Designing a minibinder against a Pseudomonadota cyclase

Target cyclase: MPVIEHTIFIRAAPEAVFDLISRVENFSQYSPAIREVRTIGRDTYRWVVSVAGFALDWDSVVTEKMRPARFAWRSVRGVENGGLFRLAPANGGTEVRFTMEYRLANPILERIVNTIAAPLMQRVATELLDAVRERLERARRHAN

Starting binder: LEKALRLIKLFLKSKSVARKDRIGDKVIYEIRKFQREGKKEAIPKVFKALMPANKQEAAEAKRN

Predicted starting complex, target first:
């Protein structure tokens, strides 16, 4: 199963980070590759994401919601995939570990596809976390 | 680019796991070459060709 993980430090309280990243509808504001994340039910979302110029969609459900430490989701329709945020308090802020993973039915095809998908997933993770940090650190400056 | 697309067609036609694996290695080599050489225009065309392969290889559509 292909997995990518990205870790950053955000100068904001874990609760503030959790409250922002748990609003998954806003992810389309953070990365141009995420075209839409729409609420379609309780803890249930429809995603539209651009991969190599093509729109792919799937549905996900929230699988963990442990404020302020853990927030996770997994697909229930479409391509098997999932995401996990792990938050820990650290020296003046929060260490944020973001994990994304996916699986295809054929492991040979998965290996081929991953040569394209892995760098895209890494870029999305970087864009997402950088945007979250920018928003929260701007908000912290106003509170100080 | 034509070489990569021919390899993907061969991948789709192959019924042997071992042959698919060998062809898959060649496809990966071509993709990495495109990425290394900055040929960004080739990646969408390669991905498009792989989309039918995903449907053939799975009982259910699965993709990240």
């Amino acid at each position: 199963m292909p997995v990518i993980e990205h870790t950053i430090f955000i100068r904001a309280a874990p609760e503030a980070v959790f409250d922002l990243i748990s609003r998954v509808e806003n992810f389309s504001q953070y990365s141009p590759a995420i075209r839409e994340v729409r609420t379609i039910g309780r803890d249930t979302y429809r995603w539209v994401v651009s991969v190599a110029g093509f729109a792919l969609d799937w549905d996900s459900v929230v699988t963990e919601k442990m404020r302020p430490a853990r927030f996770a989701w997994r697909s229930v329709r479409g391509v098997e995939n999932g995401g996990l945020f792990r938050l820990a308090p650290a020296n003046g802020g929060t260490e944020v570990r973001f994990t994304m993973e996916y699986r295809l039915a054929n492991p040979i095809l998965e290996r081929i596809v991953n040569t394209i998908a892995a760098p895209l997933m890494q870029r999305v993770a970087t864009e997402l976390l950088d945007a979250v940090r920018e928003r929260l650190e701007r908000a912290r400056r106003h509170a100080n | 680019l034509e070489k990569a697309l021919r390899l993907i067609k061969l991948f789709l036609k192959s019924k042997s796991v071992a042959r698919k694996d060998r062809i898959g290695d060649k496809v990966i080599y071509e993709i990495r070459k495109f990425q290394r050489e900055g040929k960004k225009e080739a990646i969408p065309k390669v991905f498009k060709a792989l989309m039918p392969a995903n449907k053939q290889e799975a009982a259910e559509a699965k993709r990240n």

All structures and binding outcomes here are computed predictions, not laboratory measurements.

1. Problem: What does E57→A do to the starting binder? Solution: Predicted affinity is essentially unchanged. On the binder's third helix, E57 rests against the target's loop residue N106, whereas alanine only grazes N106 and A105. The contact seems dispensable at this stage, and the starting design remains the parent, the best so far.

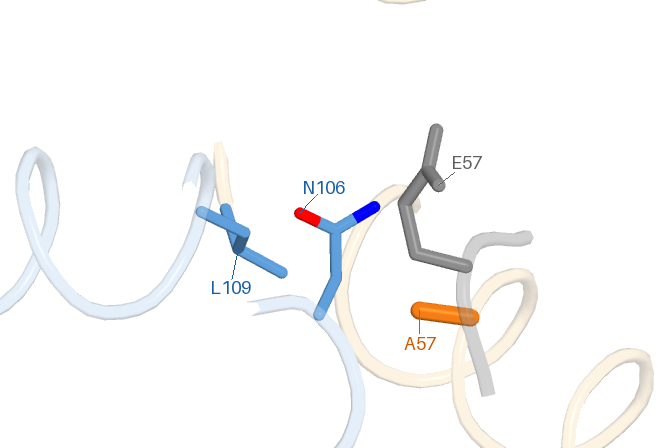
E57→A near target N106 and L109, with the old side chain gray, the new one orange and target residues blue. The close-ups each come from a single predicted structure, whose polar contacts are dashed; the text counts only contacts that most of the models share.

2. Problem: How does the mutant F11→W + R32→F + V46→A fare? Solution: Predicted affinity falls sharply, and no reliable binding pose emerges. In the parent, F11 on the first helix lies against the target's helical I108, L109 and I112, while R32 and V46 only brush the target. Tryptophan may be too bulky there, but any of the substitutions could be responsible.

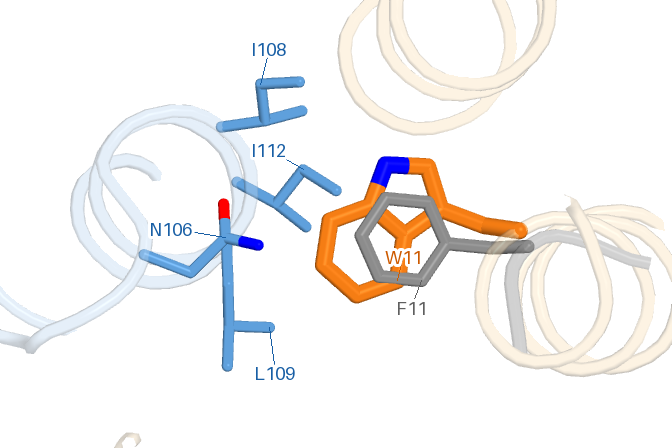
F11→W beside target N106, I108, L109 and I112.

3. Problem: What follows from P44→E in the third helix? Solution: Predicted affinity rises. Proline touches the target's loop residue A52, and glutamate reaches G53 as well. The binder shifts, bringing its L50 onto target V113 and its N54 onto target L104, while its I28 leaves target T115. With no salt bridge appearing, the benefit may come from this reseating. The mutant becomes the parent.

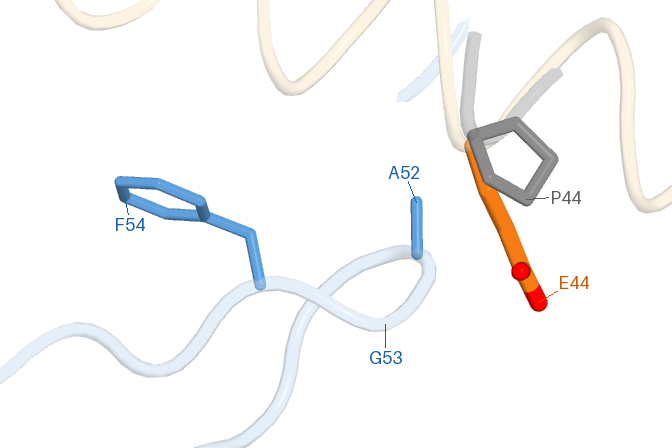
P44→E beside target A52, G53 and F54.

4. Problem: How does binding respond to G24→A + F47→V + L50→S? Solution: It is predicted to diminish greatly, and the binder cannot be placed with confidence. The parent's G24 skims target I112, its F47 covers target V51, A52, F54 and I116, and its L50 meets target I112 and V113. Polar serine plausibly suits this greasy surface poorly, though its effect is not isolated.

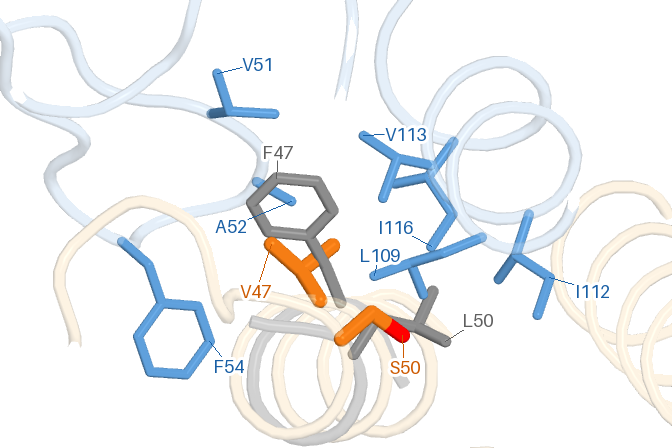
F47→V + L50→S among target V51, A52, F54, L109, I112, V113 and I116.

5. Problem: What happens with V27→T + I31→L + I43→N? Solution: Predicted affinity decreases steeply, leaving the pose uncertain. V27 and I31 on the binder's second helix and I43 on its third together cover target I112, T115 and I116. Threonine and asparagine may bring polar groups where hydrocarbon fits better, and leucine's different shape could also matter.

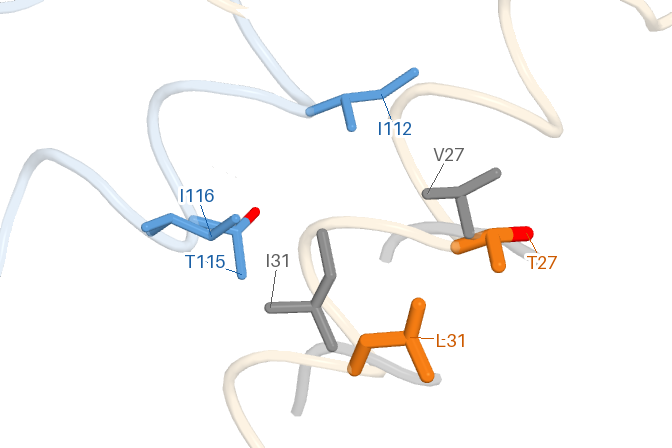
I31→L + V27→T near target I112, T115 and I116.

6. Problem: What is the effect of K48→I + L50→Y + N54→R? Solution: The mutant is predicted to diminish binding severely, and it has no dependable pose. In the parent, K48 leans on target F54, L50 on target I112 and V113, and N54 on target L104 and L109. Tyrosine or arginine might crowd these nonpolar residues, but the cause is unresolved.

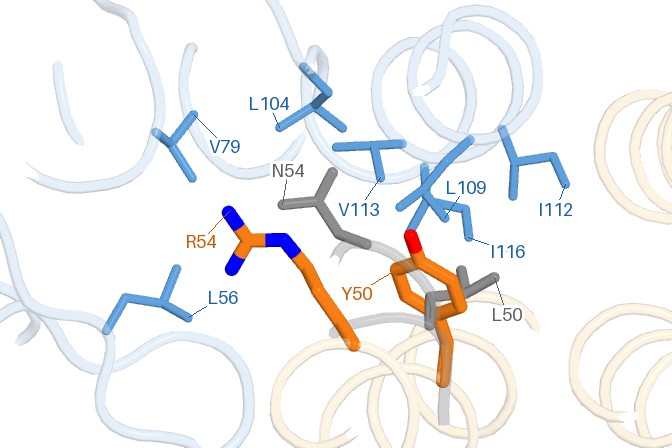
L50→Y + N54→R with target L56, V79, L104, L109, I112, V113 and I116.

7. Problem: Where does I28→M + F47→G + L50→Y lead? Solution: Predicted affinity falls a long way, with no trustworthy arrangement of the complex. The parent's I28 presses on target R111 and I112. Glycine removes the ring at binder position 47 and may loosen the helix. Mutants 4, 6 and 7 all replace L50, which suggests, without proving, that this leucine matters.

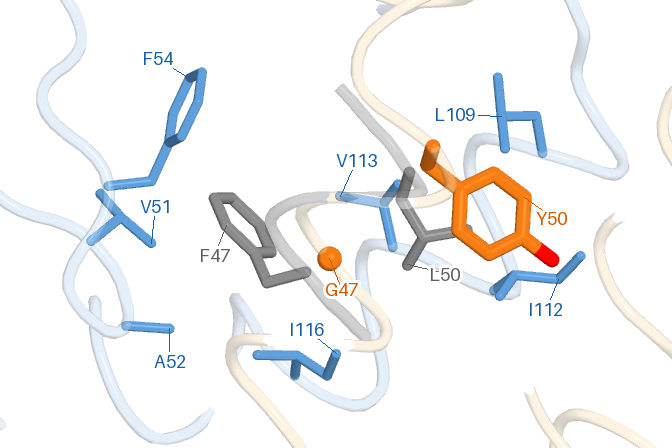
F47→G + L50→Y facing target V51, A52, F54, L109, I112, V113 and I116.

8. Problem: What does I28→S do by itself? Solution: Predicted affinity decreases. Isoleucine on the second helix fits against target R111 and I112, whereas serine makes only glancing contact with them and T115. A small polar side chain probably leaves this part of the target helix poorly covered, so the parent keeps I28.

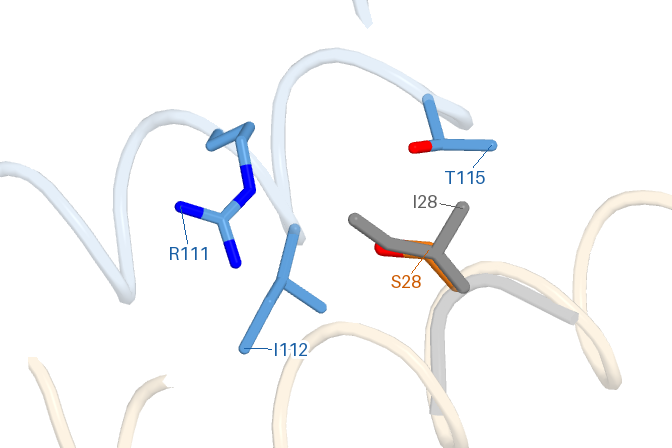
I28→S opposite target R111, I112 and T115.

9. Problem: How does D21→E + M51→V + A53→V compare with the parent? Solution: The combination is predicted to boost binding. Binder position 21 trades a salt bridge with target R111 for packing against I108. Binder position 51 keeps target F54 but gives up L56 and V113. At binder position 53, valine still meets target L109 and may cover it better than alanine. The contacts do not show which substitution helps, and all three pass into the new parent.

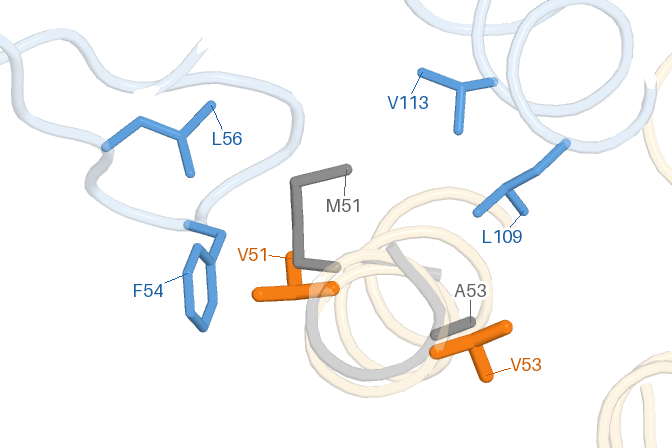
M51→V + A53→V beside target F54, L56, L109 and V113.

10. Problem: What comes of F11→V + V17→Y + G24→I? Solution: Predicted affinity falls markedly. Valine at binder position 11 only brushes target I108 and L109, and Y17 finds no lasting partner. I24 does settle on target R111 and I112, and binder E21 leaves I108 for a salt bridge with R111. These gains evidently do not compensate, perhaps because the F11 ring is gone.

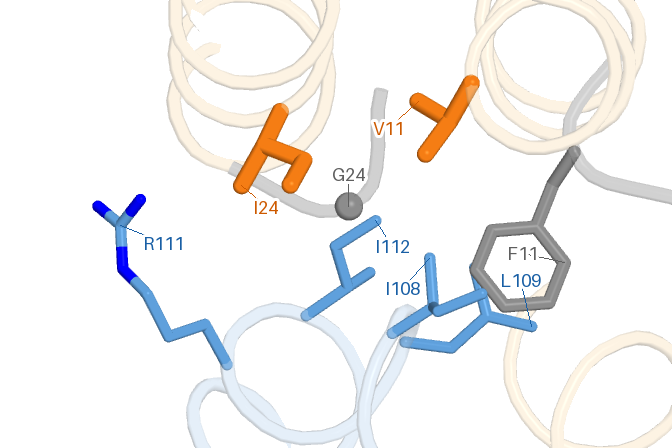
F11→V + G24→I with target I108, L109, R111 and I112.

11. Problem: How does E21→N + V53→A + E57→L perform? Solution: Predicted affinity decreases. Binder N21 stays on target I108 and adds a hydrogen bond to R111, but binder A53 scarcely reaches target L109. Leucine at binder position 57 preserves the packing on target N106 and L109 but loses the hydrogen bond that E57 now makes to N106. Either loss could contribute, and the parent stands.

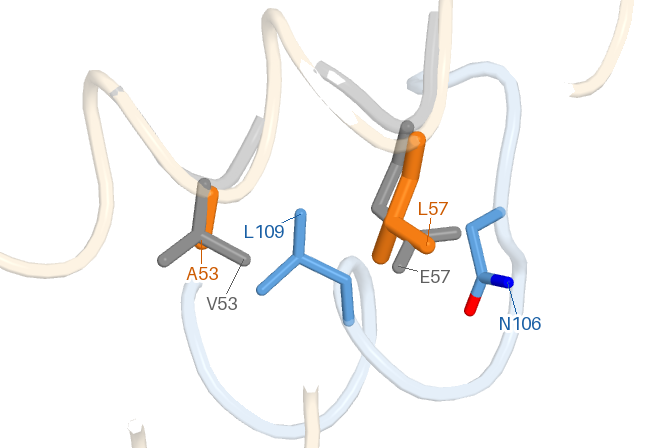
E57→L + V53→A next to target N106 and L109.

12. Problem: What happens when F47→A is made alone? Solution: Predicted affinity holds about level. The binder's phenylalanine spans target V51, A52, F54, L56 and I116, while alanine retains only F54. The contacts do not explain this tolerance, which cautions against blaming the missing ring for mutants 4 and 7. The parent keeps F47.

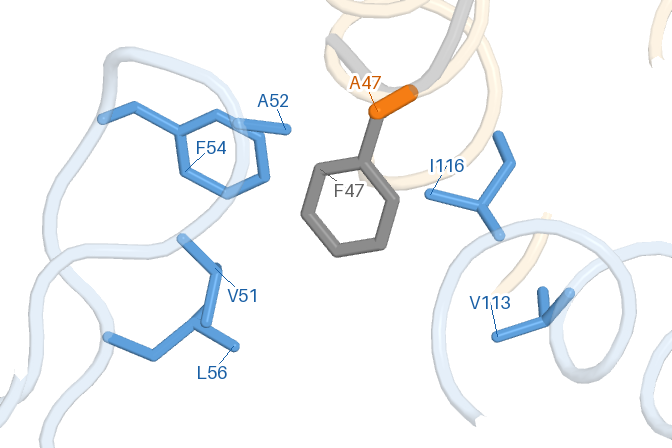
F47→A among target V51, A52, F54, L56, V113 and I116.

13. Problem: What does the charge reversal E57→K bring? Solution: It is predicted to diminish binding. Glutamate hydrogen-bonds to target N106 and touches L109, but lysine holds no stable contact. The binder moves, pulling its F47 off target L56, its V51 off target F54 and its V53 off target L109, although its L50 gains L109. Since alanine is tolerated in mutant 1, on an earlier parent, this movement may matter more than the lost bond.

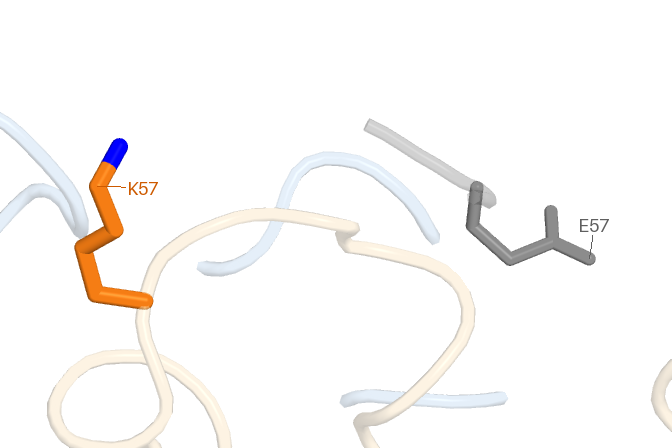
The binder's E57→K substitution in close-up.

14. Problem: What is the result of F11→L? Solution: Predicted affinity falls. Phenylalanine sits against target I108, L109 and I112, while leucine merely skims I108 and I112. Binder K20 picks up I108, apparently without making up the difference. Hydrophobicity alone seems insufficient here, and the ring's size and shape probably count.

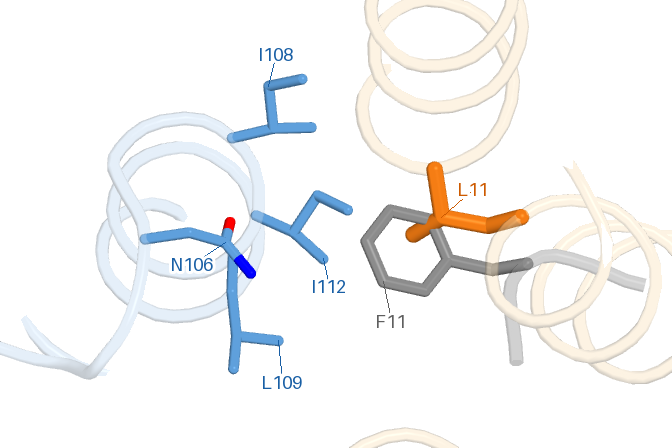
F11→L near target N106, I108, L109 and I112.

15. Problem: How does A58→L, late in the third helix, affect the design? Solution: Predicted affinity hardly moves. Leucine turns a faint contact with the target's loop residue A105 into real packing, and binder N54 gains a hydrogen bond to that residue's backbone. However, binder E57 stops packing on target N106 and L109. Gains and losses may cancel, and the parent is retained.

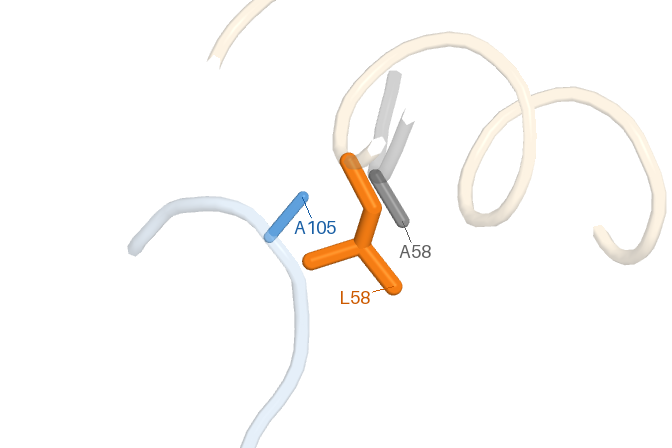
A58→L beside target A105.

16. Problem: What does adding a hydroxyl through F47→Y do? Solution: Predicted affinity decreases dramatically. Tyrosine keeps target F54, L56 and I116 but loses V51 and A52. Binder E44 leaves target G53 and binder E57 loses its packing, although binder N54 bonds to the target's A105 backbone. Because alanine is tolerated, the likely trouble is fitting an extra polar group into a snug, nonpolar site.

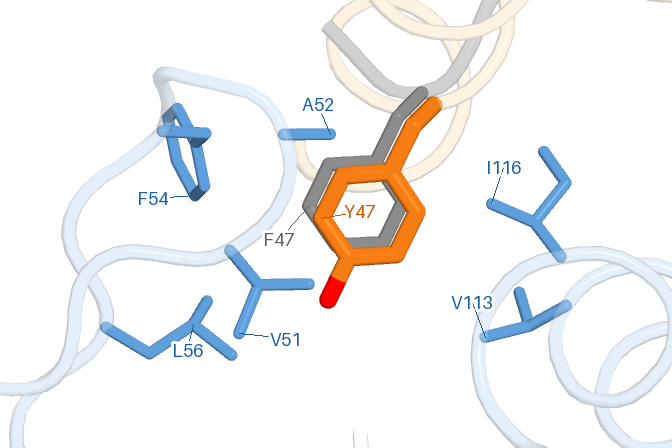
F47→Y among target V51, A52, F54, L56, V113 and I116.

The best design overall is mutant 9, which carries D21→E + P44→E + M51→V + A53→V. Its predicted affinity is far above that of the start, and its interface is modelled with confidence.

Final binder: LEKALRLIKLFLKSKSVARKERIGDKVIYEIRKFQREGKKEAIEKVFKALVPVNKQEAAEAKRN

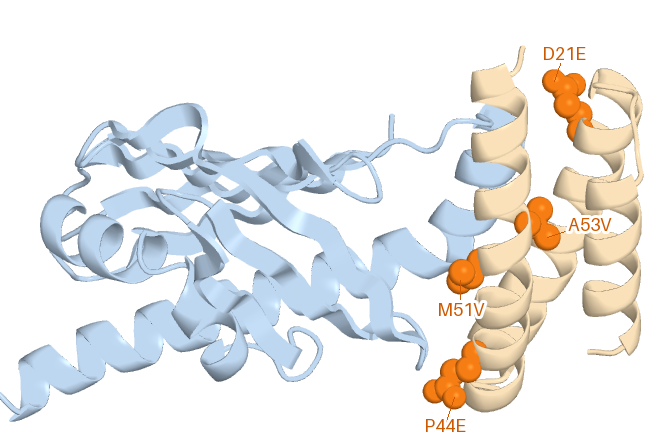
The whole final complex, with the target pale blue, the binder pale orange and the side chains that differ from the start as orange spheres.

The predictions favor a binder that covers the target's hydrophobic helix face at I108, L109, I112, V113 and I116, along with the nearby strand residues V51, F54 and L56. Single substitutions support phenylalanine at binder position 11, a sizeable nonpolar residue such as isoleucine at 28, and glutamate over proline at 44. Combined substitutions suggest, less firmly, keeping V27, I31, I43 and L50 hydrophobic and retaining E21, V51 and V53 together.

Polar contacts complete the modelled interface: binder D25 pairs with target R111, binder Q35 bonds to the target's T115 backbone, and binder E57 bonds to target N106. Binder position 47 accepts phenylalanine or alanine, and leucine at 58 brings no clear gain. The predictions argue against smaller side chains at binder position 11, serine at 28, tyrosine at 47 and lysine at 57.